# Antibody Fv design against a helix-turn-helix DNA binding protein

Target sequence: MAENMHTHAARDDGEDLLTTTEAASLVRISRSTLFRAVEAGKITPLRTPGGHFRFRRSDVLAMLKVGA

Starting Fv, numbered sequentially along each chain: VH: QVKLVQSGAEVKKPGASVKVSCKASGYTLTDHNIAWVRQAPGQGLEWIGEIDPKKGETNYAQKFQGRATMTADTSTSTVYMELSSLRSEDTAVYYCARTSKHFYFLKVWGQGTTVTVSS VL: DIQMTQSPSSLSASVGDRVTITCQASQDITHWLNWYQQKPGKAPKLLIYYADVLQSGVPSRFSGSGSGTDYTFTISSLQPEDIATYYCQQSFRKPYTFGGGTKVEIK

Co-folded model of the target and the binder:
Amino acid sequence: MAENMHTHAARDDGEDLLTTTEAASLVRISRSTLFRAVEAGKITPLRTPGGHFRFRRSDVLAMLKVGA
Amino acid sequence: QVKLVQSGAEVKKPGASVKVSCKASGYTLTDHNIAWVRQAPGQGLEWIGEIDPKKGETNYAQKFQGRATMTADTSTSTVYMELSSLRSEDTAVYYCARTSKHFYFLKVWGQGTTVTVSS
Amino acid sequence: DIQMTQSPSSLSASVGDRVTITCQASQDITHWLNWYQQKPGKAPKLLIYYADVLQSGVPSRFSGSGSGTDYTFTISSLQPEDIATYYCQQSFRKPYTFGGGTKVEIK
Repeated sequence: MAENMHTHAARDDGEDLLTTTEAASLVRISRSTLFRAVEAGKITPLRTPGGHFRFRRSDVLAMLKVGA
Repeated sequence: QVKLVQSGAEVKKPGASVKVSCKASGYTLTDHNIAWVRQAPGQGLEWIGEIDPKKGETNYAQKFQGRATMTADTSTSTVYMELSSLRSEDTAVYYCARTSKHFYFLKVWGQGTTVTVSS
Repeated sequence: DIQMTQSPSSLSASVGDRVTITCQASQDITHWLNWYQQKPGKAPKLLIYYADVLQSGVPSRFSGSGSGTDYTFTISSLQPEDIATYYCQQSFRKPYTFGGGTKVEIK
């Protein structure tokens, strides 16, 4: 049947969740800059059960449109 | 400016209790957890526990479970830590510190409260 | 509880020396490690969080690295004002335990 990446991801409403590295790369900032944005409340991360950060693609891209 | 100001030094006898206060200013108390950390003379830092002032929920290190009680009074922006059944090894400086929301580091610290337990 | 083994317990170094302090966790803490500096009579000061993120206003001679169970704190060029005791702390799982500390002195 349809074995594509979307049907078995079991992710947030069909939106990919990015790792810290993927999120930082998407908007061409350092990992440290992303974490400072988290600390400042400019973006709110999600967490895996293992404690790793995940980011909604839309939230990450929205940081570019706010200009900081 | 975010500050945590603690109550003054205490001298207690073994078996007594002590209650240390920690008054928050410059932010809304219920926005962050407050941790308690102690340091015996010449020794390292020891995490005692923390309180979520919004929910009143507490977490204690096993060593302090049953002896430590943390409470919050949101109307005065103050948290308290009470330690009962004091022993000489409880002699220490007791710090309150604000736990950050996402990284759980302790950046804002009180000035410390010296508690001395002696016979 | 997660045990944090910090070494060495003390060290002496000259101004300008590279200083390295290590912490080993009893289980994987997935980068959830903070480093603090404490001077006598004062509360600890946060230097580094999440293993390698430098806190705002902290000099760039301080750095952190590591993963899994093994973490390292480095002062690239020791200064007189760096005389202090340094502590690691894991923040992966409560209780958020500290290492035993490393007293750094100038010889």

All structures and binding changes here were predicted computationally, and none was confirmed by measurement.

## VL T30→F

VL T30, in CDR-L1, rested against target H52. Once it was changed to phenylalanine, the predicted interaction with the target was undermined. The variant could not be placed reliably, so its contacts were unknown, but the ring may have been too bulky for this site. The starting design remained the incumbent.

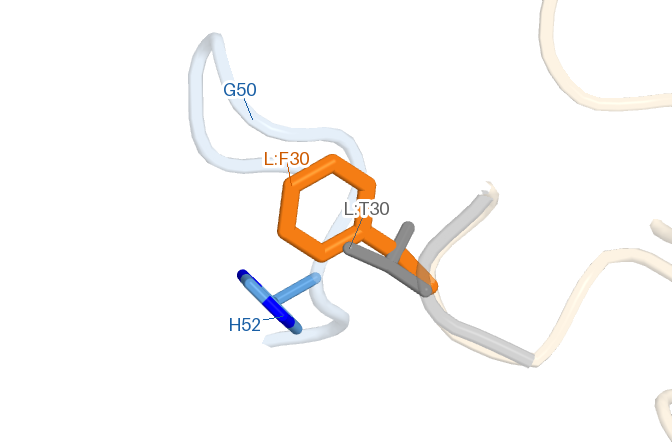
VL T30→F is overlaid on the earlier design's pose near target G50 and H52, with the old side chain gray, the new one orange and target residues blue. Only one of the repeated predictions is pictured each time, with dashes for its possible hydrogen bonds; the description keeps to bonds found in a majority of the models.

## VL D52→P

VL D52, in CDR-L2, formed a salt bridge with R31 on a target helix. The D52→P variant, built from the incumbent, was predicted to be much the weaker binder and was dropped. No dependable binding mode emerged. Proline removed the negative charge and restricts the backbone, and either could have contributed.

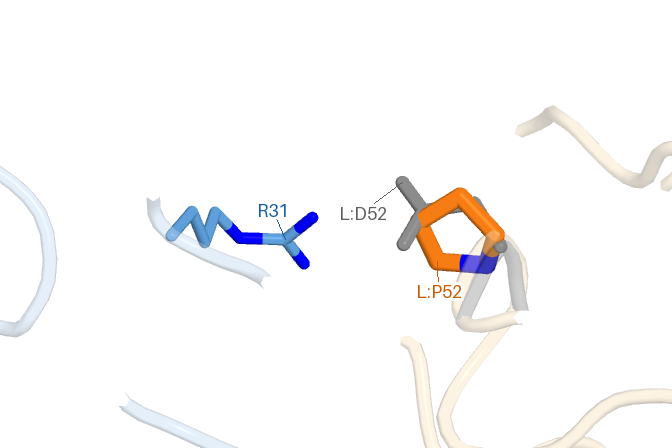
VL D52→P is overlaid on the earlier design's pose near target R31.

## VL T30→V

Valine was tried in place of VL T30, the neighbor of target H52. The mutation boosted predicted affinity, and the variant became the incumbent. V30 kept the H52 contact, although framework residue VL Y49 lost its hydrogen bond to target E39. Valine has threonine's branched shape with a methyl replacing the hydroxyl, so it probably offered the histidine ring a more nonpolar surface without needing extra room.

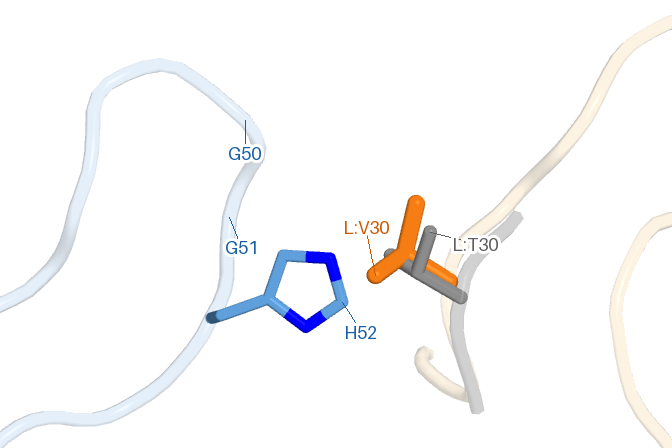
VL T30→V is shown with target G50, G51 and H52.

## VL W32→Y

VL W32, in CDR-L1, lay against target R47 and F53 and hydrogen-bonded to the backbone of G51. With tyrosine there, the modelled interaction was strengthened, and the mutation was carried forward.

Y32 gave up the F53 contact but sat against G51, kept the bond to its backbone and added a hydrogen bond to R47. Elsewhere, VH H102 regained the backbone hydrogen bond to R47 seen in the starting design, and VL V53 met target R36. The smaller ring may have let the Fv settle more snugly against the target's strands.

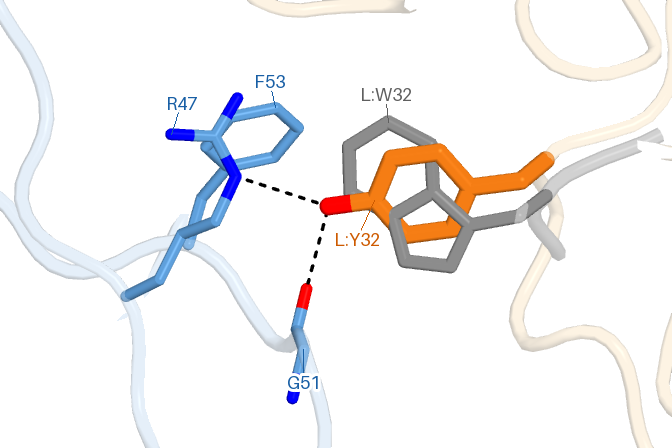
VL W32→Y is shown with target R47, G51 and F53.

## VL H31→W and VL Y50→L

VL H31, in CDR-L1, only grazed target R31, while VL Y50, in CDR-L2, leaned on target F35 and F53. The variant carrying both H31→W and Y50→L was computed to be the weaker binder, so the incumbent stayed.

W31 merely brushed R31 and H52, and L50 still reached both phenylalanines. VL Y32 also picked up target F53, and VL V53 picked up target S32. These contacts did not explain the decline. Leucine may have matched the aromatic patch less well than tyrosine, but neither mutation was tested alone.

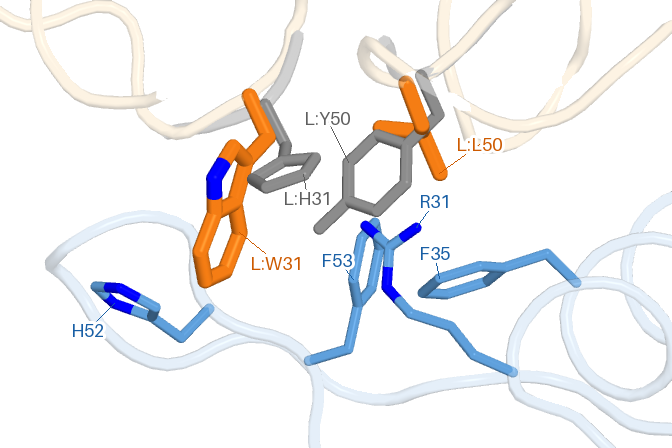
VL Y50→L and VL H31→W are shown with target R31, F35, H52 and F53.

## VL V30→H

VL V30 sat against target H52. Mutating it to histidine severely compromised predicted affinity, and valine was kept. H30 left H52 for the target's G50 loop, lying against that glycine and hydrogen-bonding to its backbone. Meanwhile VL Y50 lost target F53, and VL V53 lost target R36.

Together with the phenylalanine result, this suggested that a ring at position 30 did not fit and could disturb contacts farther away. The new hydrogen bond evidently did not make up for that.

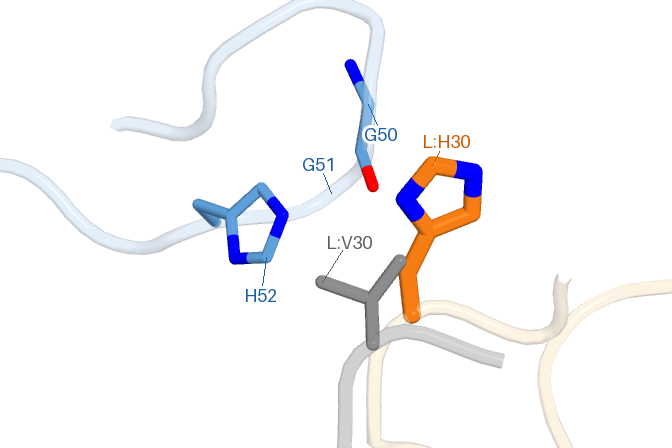
VL V30→H is shown with target G50, G51 and H52.

## VL D52→L

Leucine replaced VL D52, the salt-bridge partner of target R31. Once this mutation was made, the predicted interaction was badly undermined, and the incumbent was retained. The variant's placement was too uncertain to read contacts from. Leucine is close to aspartate in shape and lacks proline's backbone constraint, so the lost charge became the likelier explanation for both results.

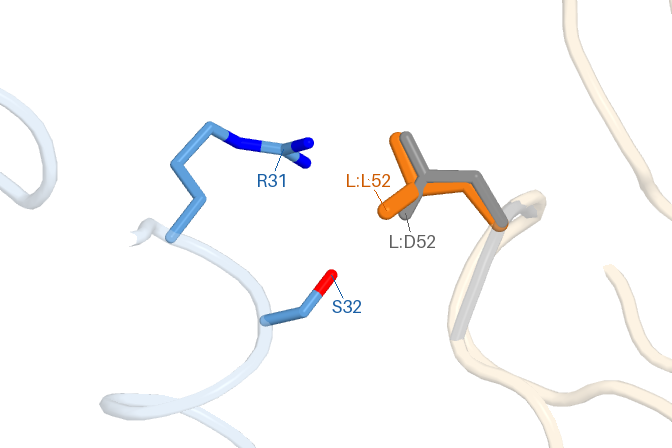
VL D52→L is overlaid on the earlier design's pose near target R31 and S32.

## VL Y32→H

VL Y32 hydrogen-bonded to target R47 and to the backbone of G51, and also rested on that glycine. The Y32→H variant was predicted to bind more weakly than the incumbent and was set aside. H32 kept a hydrogen bond to R47 but lost both interactions with G51, while VH H102 gained contact with target F53. The smaller, more polar ring probably filled this site less well.

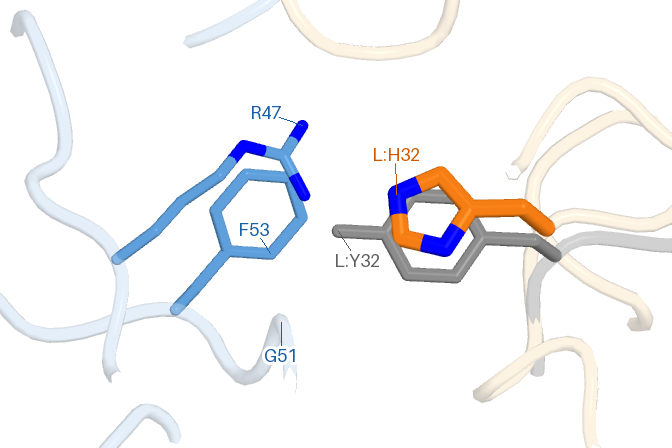
VL Y32→H is shown with target R47, G51 and F53.

## VH S100→F and VL D52→H

VH S100, in CDR-H3, had only marginal contact with target E39, and VL D52 was paired with target R31. Together, S100→F and D52→H sharply compromised computed affinity, and neither was kept.

The Fv shifted on the target, with VH F100 lying against E39 and VL H52 against F35, and the salt bridge was gone. Its loss was consistent with the other substitutions of D52, although the added bulk at VH 100 could also have been responsible.

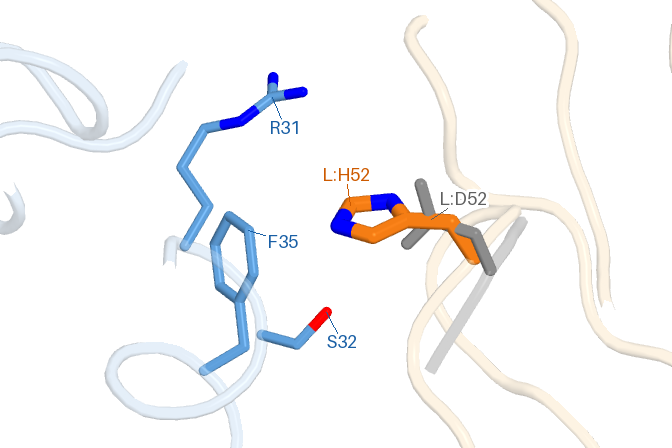
VL D52→H is shown with target R31, S32 and F35.

## VL L54→M

VL L54, in CDR-L2, just skimmed target R36. With methionine in its place, the predicted interaction was about the same, and the incumbent stood. M54 made the same glancing contact, so exchanging hydrophobic side chains at this edge of the interface seemed to matter little.

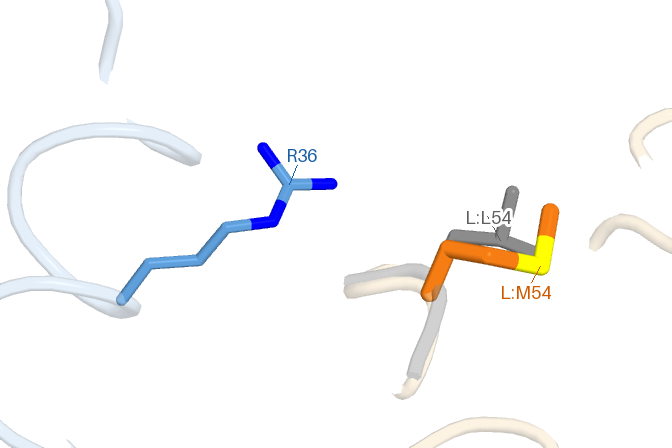
VL L54→M is shown with target R36.

## VH F105→H and VL Y96→R

VH F105, in CDR-H3, lay against target E39, while VL Y96, in CDR-L3, had no lasting contact with the target. The variant combining F105→H and Y96→R was predicted to be the stronger binder and became the incumbent.

H105 stayed against E39 and added a hydrogen bond to it, whereas R96 made no persistent target contact. VH H102 gained target F53, and VL Y49 came to rest on E39. Histidine can donate a hydrogen bond to a carboxylate, which phenylalanine cannot, making it a plausible source of the gain. Arginine could also have helped indirectly, and the two mutations were never separated.

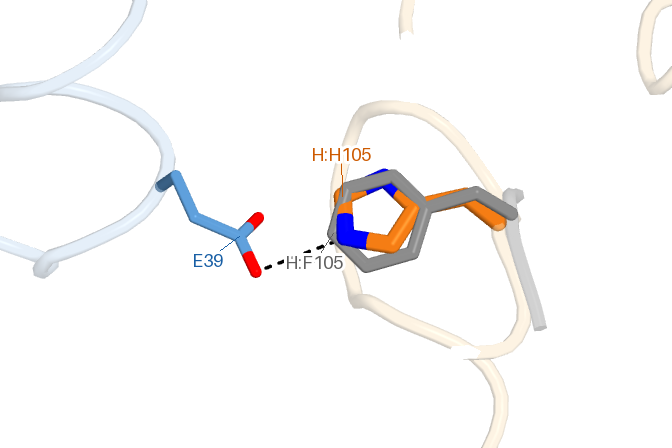
VH F105→H is shown with target E39.

## VL Y32→F

VL Y32 held hydrogen bonds to target R47 and the G51 backbone. Removing its hydroxyl with Y32→F spared predicted affinity without improving it, so tyrosine stayed. F32 lost both bonds and instead nestled against R47 and F53, while VL R96 formed a salt bridge with target E3.

The hydroxyl therefore looked dispensable, though the new contacts may have offset its loss. Across the residues tried here, a single six-membered ring seemed to suit the site better than tryptophan or histidine.

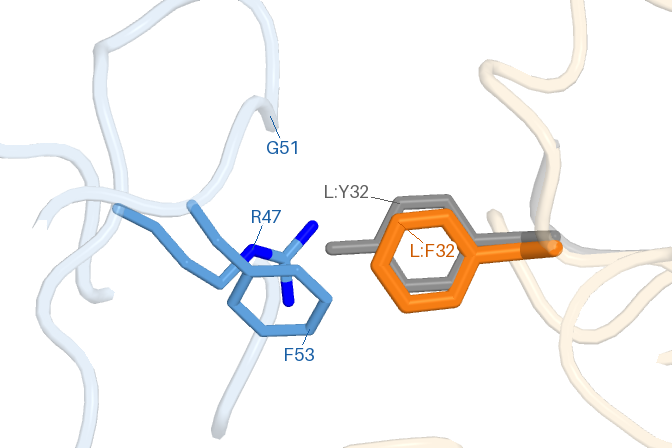
VL Y32→F is shown with target R47, G51 and F53.

## VL F92→L and VL K94→Y

In CDR-L3, VL F92 lightly brushed target G50 and G51, and VL K94 had no consistent target contact. Once F92→L and K94→Y were made, the modelled interaction was essentially preserved, and the incumbent was unchanged. L92 brushed the same glycines and Y94 found no stable partner, suggesting that both positions were peripheral.

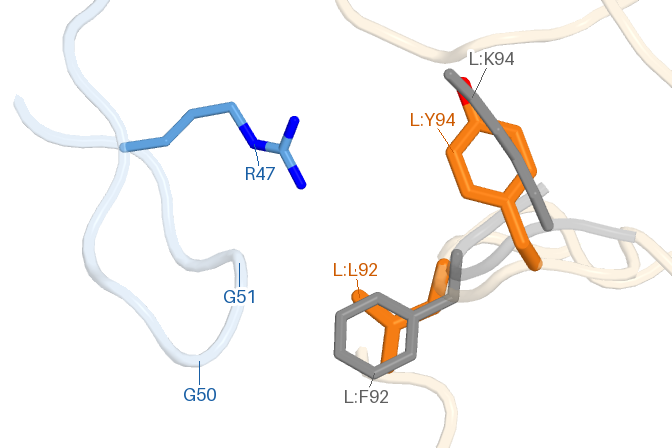
VL F92→L and VL K94→Y are shown with target R47, G50 and G51.

## VL F92→L

VL F92, at the fringe of target G50 and G51, was mutated to leucine alone. This variant was predicted to be neither stronger nor weaker than the incumbent and was not adopted. L92 again made only faint contact with the glycines. The result implied that K94→Y had also been roughly neutral, with no opposing effects hidden in the pair.

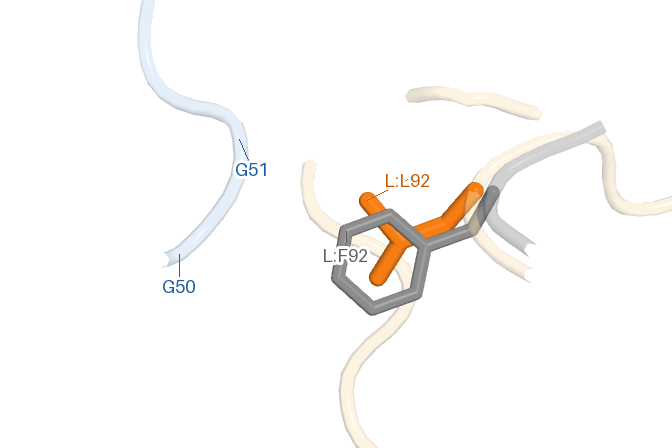
VL F92→L is shown with target G50 and G51.

## VL H31→E

VL H31 made only slight contact with target R31. The H31→E mutation left predicted affinity about level, and histidine was retained. E31 formed no lasting target contact despite the nearby arginine. An opposite charge in the vicinity was apparently not enough, since a salt bridge also needs suitable reach and orientation.

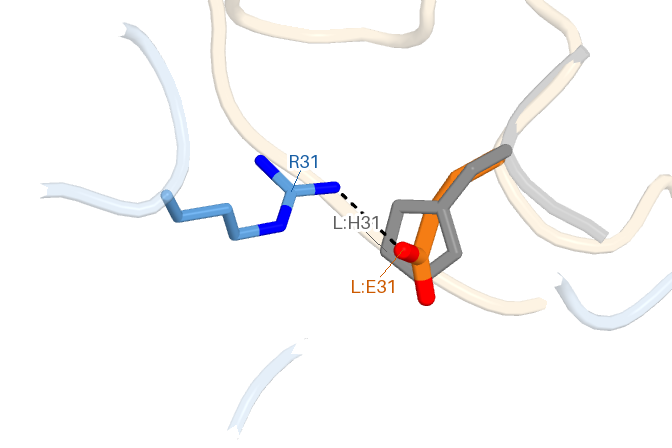
VL H31→E is shown with target R31.

## The final design and what the target favored

The best design overall carried VL T30→V, VL W32→Y, VL Y96→R and VH F105→H. It was predicted to bind far better than the starting Fv, and its interface was modelled with confidence.

Final sequence: VH: QVKLVQSGAEVKKPGASVKVSCKASGYTLTDHNIAWVRQAPGQGLEWIGEIDPKKGETNYAQKFQGRATMTADTSTSTVYMELSSLRSEDTAVYYCARTSKHFYHLKVWGQGTTVTVSS VL: DIQMTQSPSSLSASVGDRVTITCQASQDIVHYLNWYQQKPGKAPKLLIYYADVLQSGVPSRFSGSGSGTDYTFTISSLQPEDIATYYCQQSFRKPRTFGGGTKVEIK

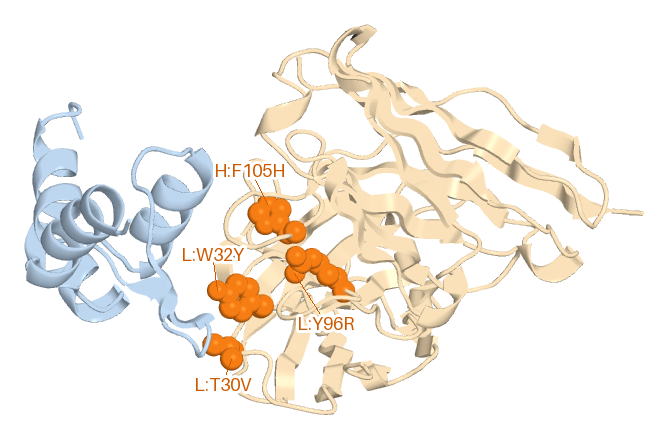
The whole final complex is shown with the target pale blue, the binder pale orange and side chains that differ from the start as orange spheres.

The predictions favored a largely aromatic surface over the target's hydrophobic patch of F35, V38, P45 and F53. VH H102, VH F103 and VL Y50 covered it, with VL V53 against F35 and R36. Target R47 was held by hydrogen bonds from VH Y104, VL Y32 and the VH H102 backbone. VH 102 to 104 were never varied, so their importance was inferred from contacts alone.

Around that patch, the predictions favored aspartate at VL 52 to pair with target R31, a small nonpolar side chain at VL 30 against target H52, and tyrosine or phenylalanine at VL 32 beside target R47. Histidine at VH 105 appeared to suit target E39, though it was only tested together with VL R96.

The changes to avoid were loss of the acid at VL 52, rings at VL 30, and tryptophan or histidine at VL 32. The VL H31→W and Y50→L pair was also unfavorable. Substitutions tried at VL 54, 92 and 94, and glutamate at VL 31, made little predicted difference.